User: This site on a TPM domain-containing protein from Nitriliruptoria mixes charged side chains with hydrophobic ones across loops, strands and helices. How can a nanobody cover the greasy parts while satisfying the polar groups between them?

Target: MRRAARAALMALTTLPLTACGEPPVDLDVPEREPGQVVLDQAEILDQAEIEDRLRPFDDRDVVALTYETEQASRGEARRAGQLLIEQWGADVALVAVARPGDFESTIVDREDPRDRQRFFGIEPVDTFDVPGSLREEIVEETVPAIAVDNDWQQVFLAAAEDLRVGLAEREEREAGPGEPQTE

Starting nanobody: QVQLVESGGGSVQAGGSLRLSCAASGYTDDIILMGWFRQAPGKEREGVAALSRRRGTTYYADSVKGRFTVSLDNAKNTVYLQMNSLKPEDTALYYCAAEVDLIKKGGEIKSRWYWGQGTQVTVSA

Modelled complex:
Amino acid sequence: MRRAARAALMALTTLPLTACGEPPVDLDVPEREPGQVVLDQAEILDQAEIEDRLRPFDDRDVVALTYETEQASRGEARRAGQLLIEQWGADVALVAVARPGDFESTIVDREDPRDRQRFFGIEPVDTFDVPGSLREEIVEETVPAIAVDNDWQQVFLAAAEDLRVGLAEREEREAGPGEPQTE
Amino acid sequence: QVQLVESGGGSVQAGGSLRLSCAASGYTDDIILMGWFRQAPGKEREGVAALSRRRGTTYYADSVKGRFTVSLDNAKNTVYLQMNSLKPEDTALYYCAAEVDLIKKGGEIKSRWYWGQGTQVTVSA
């Protein structure tokens, strides 16, 4: 029965279980070097300048990540930031991810430019509260105003500064002004 | 939607000059970059010159630096390409292109390219 052998091949129509889940993050996180706060795998940053901005971040460990992947998405950026925080033990990750070539202008590379997709996210560790309104302001207003000109250096500098200022303002509101001692 | 209309192409002898124009219409407020590409027969399309609308930064291919100048009239939404000291190698179909900022939602920064139909430039020896 030659048809019975062909029926066994139709058992290969079972859908893979991976259709129910998201793909693994396309990021290989290296062991953290002492004092490292930048993982610039896309090679789009002046790392020393970003480090100077991130290291005086009060008592918080804020790290920056850039990388390229064909599976770049909002979810990829979120999961990449979470992975970096977990493996490096950081408090907040600033993440930029794009498909290969989408960080840079394609005008000067002499190829037909394609529609570009780039993603920026701010991912705090579960135990550190970054207000949703602050993240939304940075991610939806500050960053896009700079990223349209491909200035990723300034994206990270401005995002870090706005994060620092916003967290400091939140702390002042929650602590309240000190009571005047004179009265 | 952005529409791009090129004009100013034609034939000149080597050493001559031409000025290309590209008028943008439609949702032009979201244009972030305008520029020019060219394609010679049997070759891949290449970027020639562009101008960032917000920062005013100009970009030039090495082969045209010092000979071509890109400029923008914001009031008319029109980009120009002044081509001087033309060479037979500049013979191509010249396309206007604009990169338009589409979406800034949830951390996505997406853009799209719009293209004109092209204008022919022919430089004879």

Reply: Each polar group it buries needs a partner to replace water, and each side chain needs room. All structures and binding effects here are predictions from modelled interfaces, not measurements. Numbering is sequential along each chain, not by an antibody scheme. Mutations are always in the binder.

User: What do Leu33 to Glu and Trp113 to Ile do?

Reply: This mutant comes out ahead in the prediction and becomes the parent sequence. In CDR1, Leu33 only grazes target Ile107, whereas Glu33 hydrogen-bonds to its backbone and to target Thr106. In CDR3, Ile113 retains tryptophan's packing against target Ile107, Pro113 and Arg114, but loses a backbone bond to Asp115. The new bonds may help, though neither mutation is isolated.

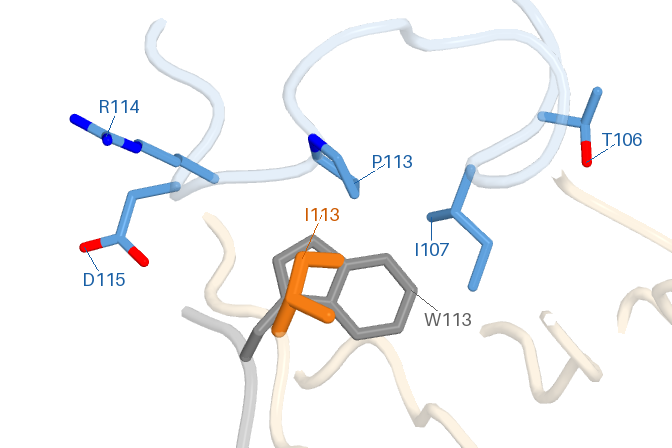
Trp113 to Ile beside target Ile107, Pro113 and Arg114, with the old side chain gray, the new one orange and target residues blue. Dashes in these pictures mark polar contacts in a single prediction; some don't hold up in repeat predictions, and the text doesn't count them.

User: And Gly106 to Ala, in CDR3?

Reply: Predicted binding is essentially unchanged, so the parent sequence stays. Alanine keeps the backbone hydrogen bond to target Arg74 and trades the one to Glu140 for packing, apparently an even exchange.

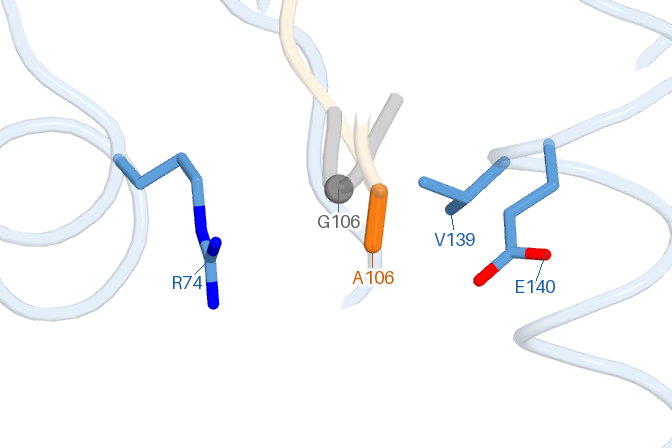
Gly106 to Ala beside target Arg74 and Glu140.

User: Lys110 to Arg, also in CDR3?

Reply: The model sees no real difference, and lysine stays. Lysine brushes target Asp115 and Arg116, while arginine, with the same charge, rests against Gln117.

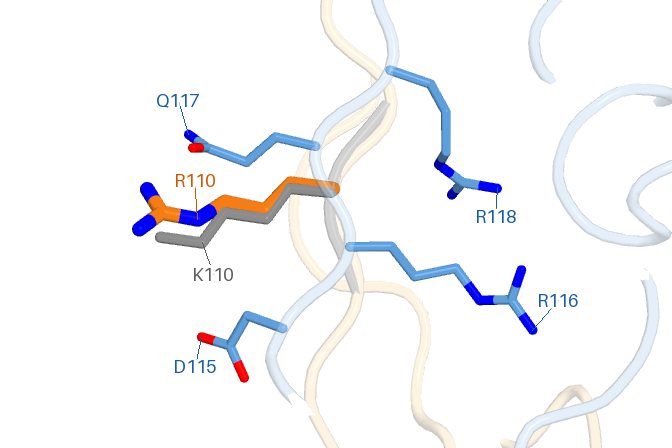
Lys110 to Arg beside target Asp115, Arg116 and Gln117.

User: Gly107 to Thr?

Reply: That is a predicted loss. Threonine keeps the backbone pairing with target Phe120 and packs against Arg74, but binder Gly106 loses its bonds to target Arg74 and Glu140. A side chain here probably disturbs the loop's fit.

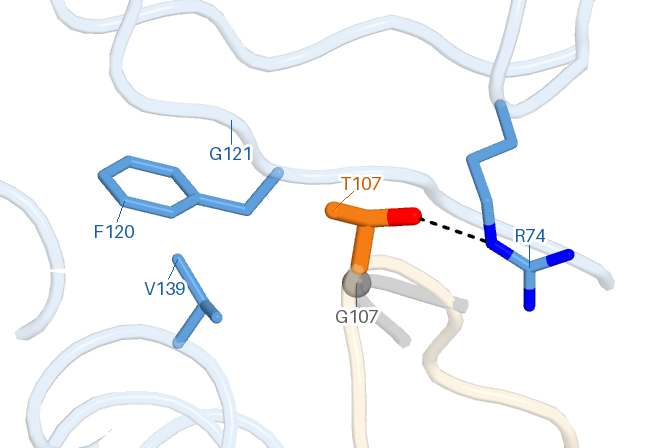
Gly107 to Thr beside target Arg74 and Phe120.

User: Lys105 to Tyr with Ile109 to Tyr?

Reply: The prediction stays level, and neither is kept. Binder position 105 hardly touches the target either way. Ile109 packs against target Arg118 and Ala147; tyrosine also reaches Phe119, Phe120, Val143, Pro144 and Trp152. Those contacts don't explain the flat result.

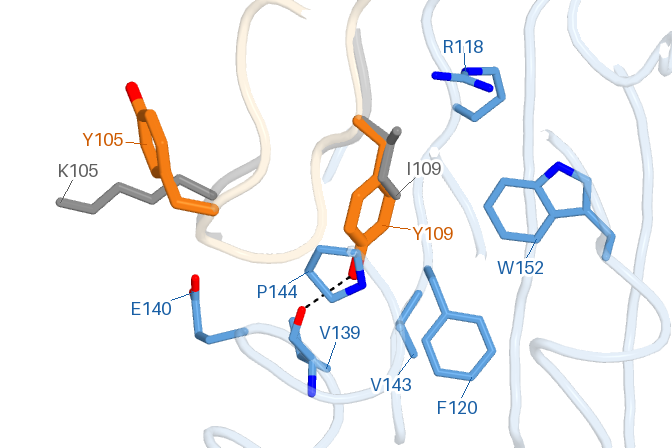
Ile109 to Tyr and Lys105 to Tyr, with target Phe120, Glu140, Val143 and Trp152.

User: Gly35 to Leu with Arg54 to Tyr?

Reply: The pair is predicted to impair binding. In CDR2, Tyr54 packs on target Val148 but gives up arginine's salt bridge to Asp149. In CDR1, Leu35 presses against target Thr106 and Ile107, while binder Glu33 loses its hydrogen bonds there. The new packing seems a poor substitute for those polar contacts.

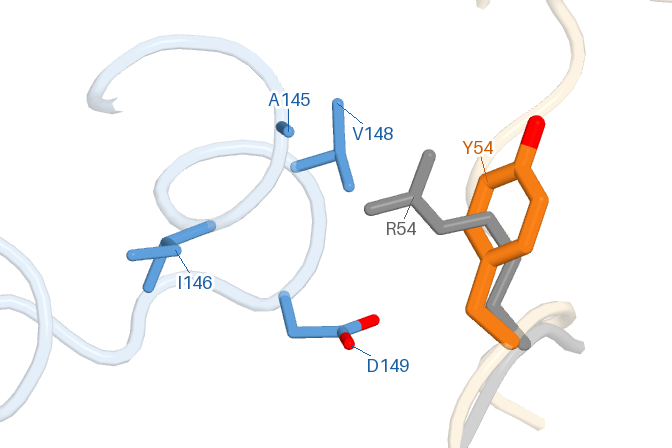
Arg54 to Tyr beside target Val148 and Asp149.

User: Ser52 to Lys, in CDR2?

Reply: This mutant is more likely to bind, by the model, and is carried forward. Serine has no steady contact, whereas lysine hydrogen-bonds to the backbone of target Ser105, probably thanks to its longer reach. Binder Ser111 also gains a bond to target Arg118.

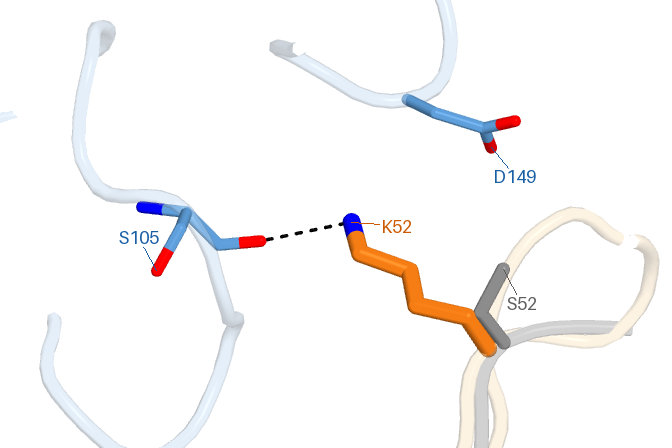
Ser52 to Lys beside target Ser105 and Asp149.

User: Ala97 to Gly with Glu108 to Gly?

Reply: It falls behind in the prediction. Binder position 97 remains marginal, but removing Glu108 costs a salt bridge to target Arg74, a hydrogen bond to Gln117 and packing on Phe119. Extra glycines may also loosen CDR3.

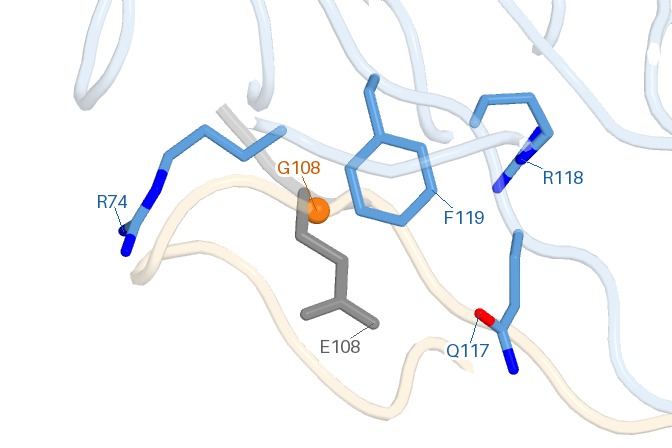
Glu108 to Gly beside target Arg74, Gln117 and Phe119.

User: Glu108 to Asp with Lys110 to Arg?

Reply: Neither gain nor loss is predicted, so the parent sequence stands. Aspartate loses the bond to target Gln117 but holds Arg74 and Phe119, suggesting a shorter acid suffices. Arg110 swaps lysine's salt bridge with target Asp115 for packing on Phe119.

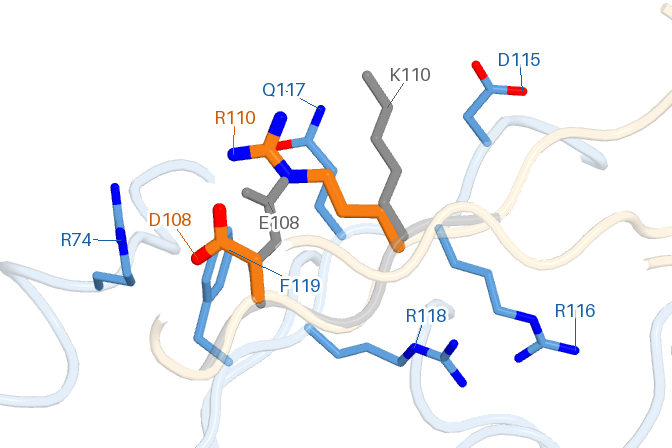
Glu108 to Asp and Lys110 to Arg, with target Arg74, Asp115 and Phe119.

User: Gly106 to Ser with Gly107 to Val?

Reply: By the model, binding becomes less likely. Ser106 loses the backbone bond to target Glu140. Val107 packs on target Arg74 and Val139 but no longer pairs with the Phe120 backbone, as though bulk pushes the loop away.

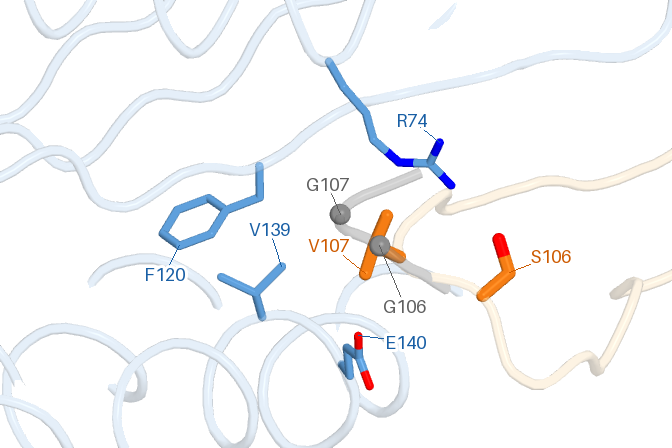
Gly106 to Ser and Gly107 to Val, with target Arg74, Phe120 and Glu140.

User: Ala97 to Trp with Glu108 to His?

Reply: The result is a predicted loss. Histidine keeps target Gln117 and Phe119 but lacks the salt bridge to Arg74. Trp97 packs on target Ile107, possibly crowding out binder Glu33 and Glu99, which lose their contacts with it.

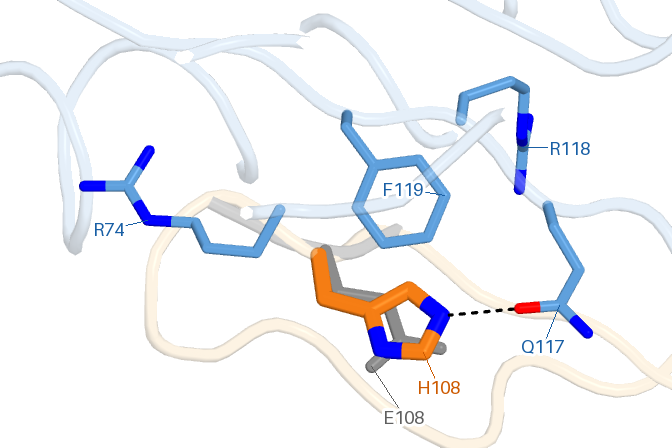
Glu108 to His beside target Arg74, Gln117 and Phe119.

User: Ile32 to Thr with Ser111 to Lys?

Reply: Together they are predicted to improve binding, and both join the parent sequence. In CDR1, Thr32 packs on target Val148 as isoleucine does. In CDR3, Lys111 retains backbone pairing with target Arg116 and replaces serine's bond to Arg118 with packing along both arginines and a bond to the Val148 backbone. That may outweigh the like charge of Arg118.

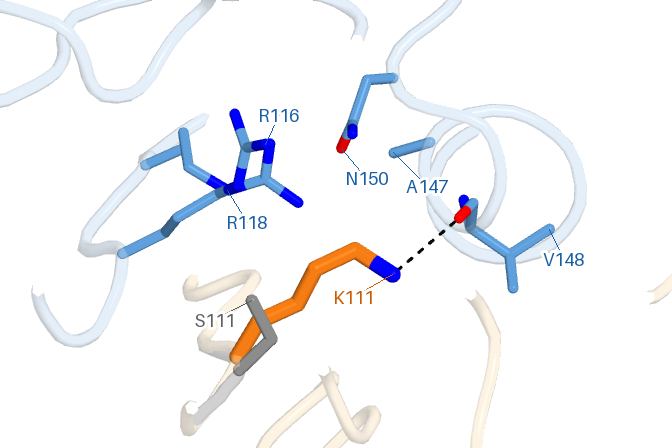
Ser111 to Lys beside target Arg116, Arg118 and Val148.

User: Gly106 to Glu with Lys110 to Glu?

Reply: This mutant comes out far behind in the prediction. Glu106 loses the backbone bond to target Glu140, Glu110 loses lysine's contact with target Gln117, and the nanobody shifts position. Repulsion from target Glu140 and Asp115 is a plausible cause.

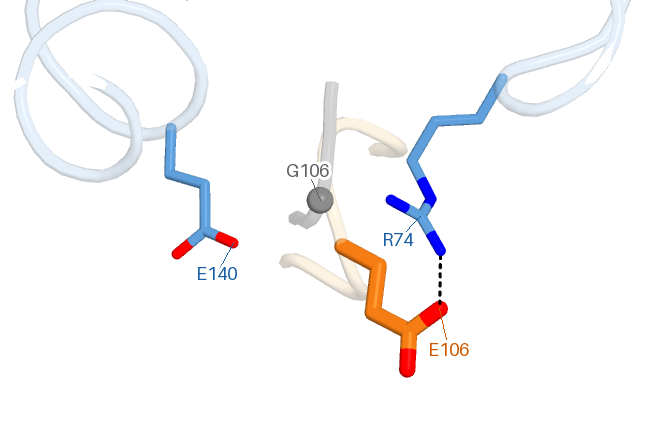
Gly106 to Glu beside target Arg74 and Glu140.

User: Lys104 to Ser with Ile109 to Met?

Reply: These CDR3 mutations give a predicted gain and are kept. Ser104 packs on target Pro144 as lysine does. Met109 preserves isoleucine's contacts and adds target Phe119, Phe120, Val143 and Pro144. Tyrosine reaches these too without a gain, so methionine's flexibility or the change at 104 may make the difference.

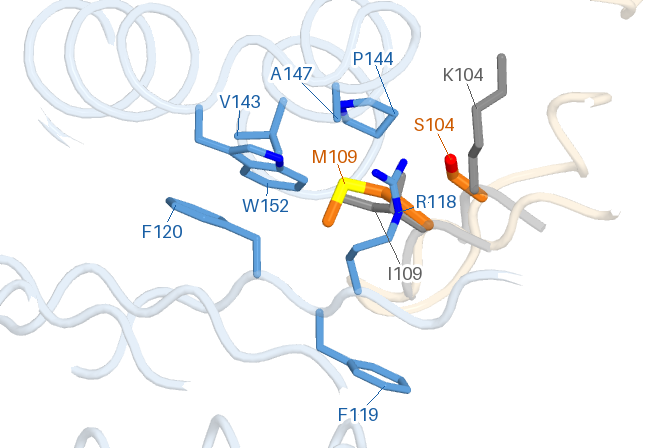
Ile109 to Met and Lys104 to Ser, with target Phe120, Val143, Pro144 and Trp152.

User: Ala50 to Phe with Glu99 to Ser?

Reply: The predicted loss is large. In CDR3, Ser99 forfeits glutamate's salt bridges to target Arg110 and Arg116, probably a heavy cost. In CDR2, Phe50 loses alanine's packing on target Val108, and binder Lys52 lets go of target Ser105.

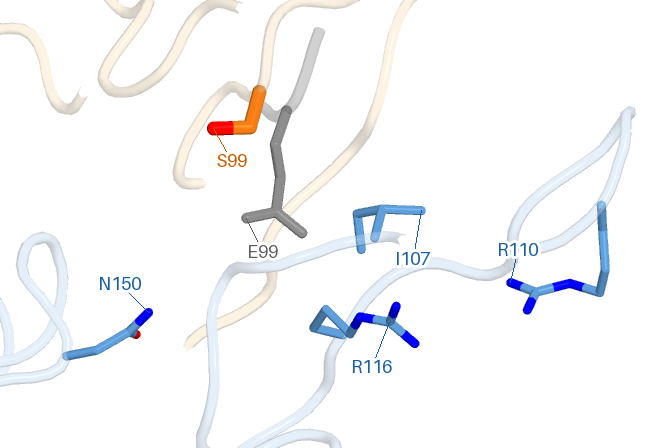
Glu99 to Ser beside target Arg110 and Arg116.

User: Gly106 to Ser with Gly107 to Thr?

Reply: They are predicted to impair binding. Thr107 hydrogen-bonds to target Arg74, but the glycines' backbone bonds to Arg74, Glu140 and Phe120 disappear. One side-chain bond apparently cannot replace that close fit.

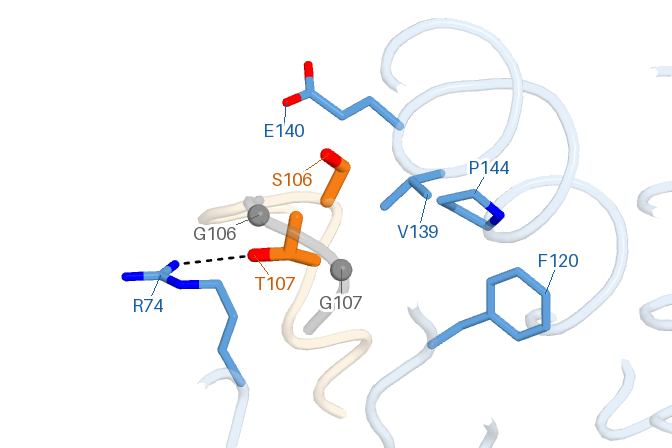
Gly106 to Ser and Gly107 to Thr, with target Arg74, Phe120 and Glu140.

User: Gly107 to Leu with Lys111 to Thr?

Reply: This mutant is much less likely to bind, by the model. Leu107 packs on target Arg74 and Val139 but loses the Phe120 pairing. Thr111 still pairs with target Arg116 but loses lysine's contacts with Arg118 and Val148. Both ends of this CDR3 stretch seem to suffer.

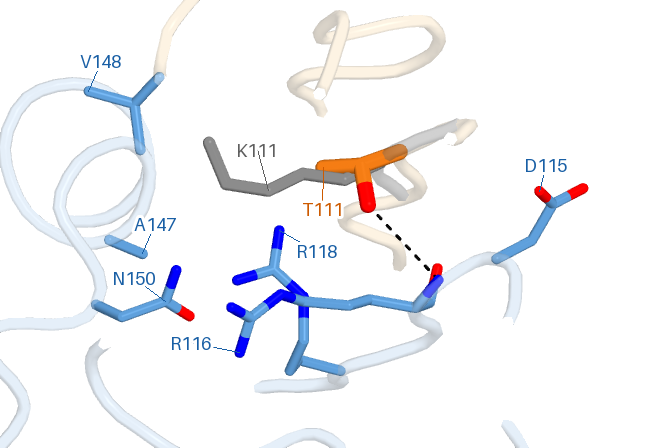
Lys111 to Thr beside target Arg116, Arg118 and Val148.

User: Which design is best overall, and what does this target want?

Reply: The best combines Ile32 to Thr, Leu33 to Glu, Ser52 to Lys, Lys104 to Ser, Ile109 to Met, Ser111 to Lys and Trp113 to Ile. It comes out far ahead of the start in the prediction, with a confidently modelled interface.

Final nanobody: QVQLVESGGGSVQAGGSLRLSCAASGYTDDITEMGWFRQAPGKEREGVAALKRRRGTTYYADSVKGRFTVSLDNAKNTVYLQMNSLKPEDTALYYCAAEVDLISKGGEMKKRIYWGQGTQVTVSA

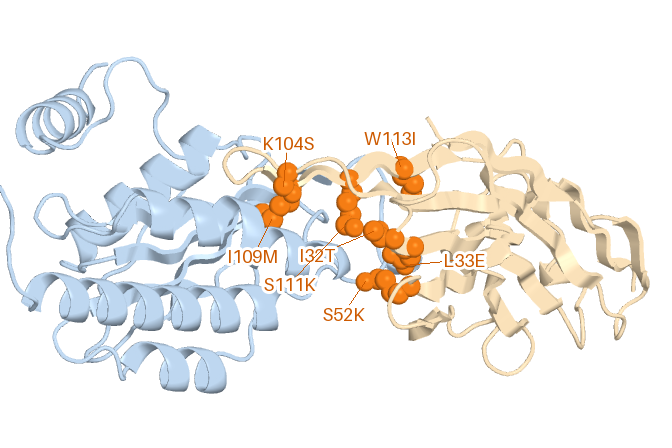
The final complex, with the target pale blue, the binder pale orange and side chains that differ from the start as orange spheres.

The predictions favor a CDR3 whose backbone pairs with target Arg116, Arg118 and Phe120. In the binder, that goes with glycine at 107, glycine or alanine at 106, an acid at 108, flexible hydrophobic methionine at 109 and long lysine at 111. Around this stretch they favor Glu99 facing target Arg110 and Arg116, Glu33 and Lys52 bonding to the target's Ser105 to Ile107 loop, and framework Phe37 packing on that loop.

They argue against replacing binder Gly107, adding acids at 106 and 110, removing the acids at 99 and 108, and putting bulk at 35, 50 or 97. Most of this evidence comes from paired mutations, so individual contributions remain uncertain.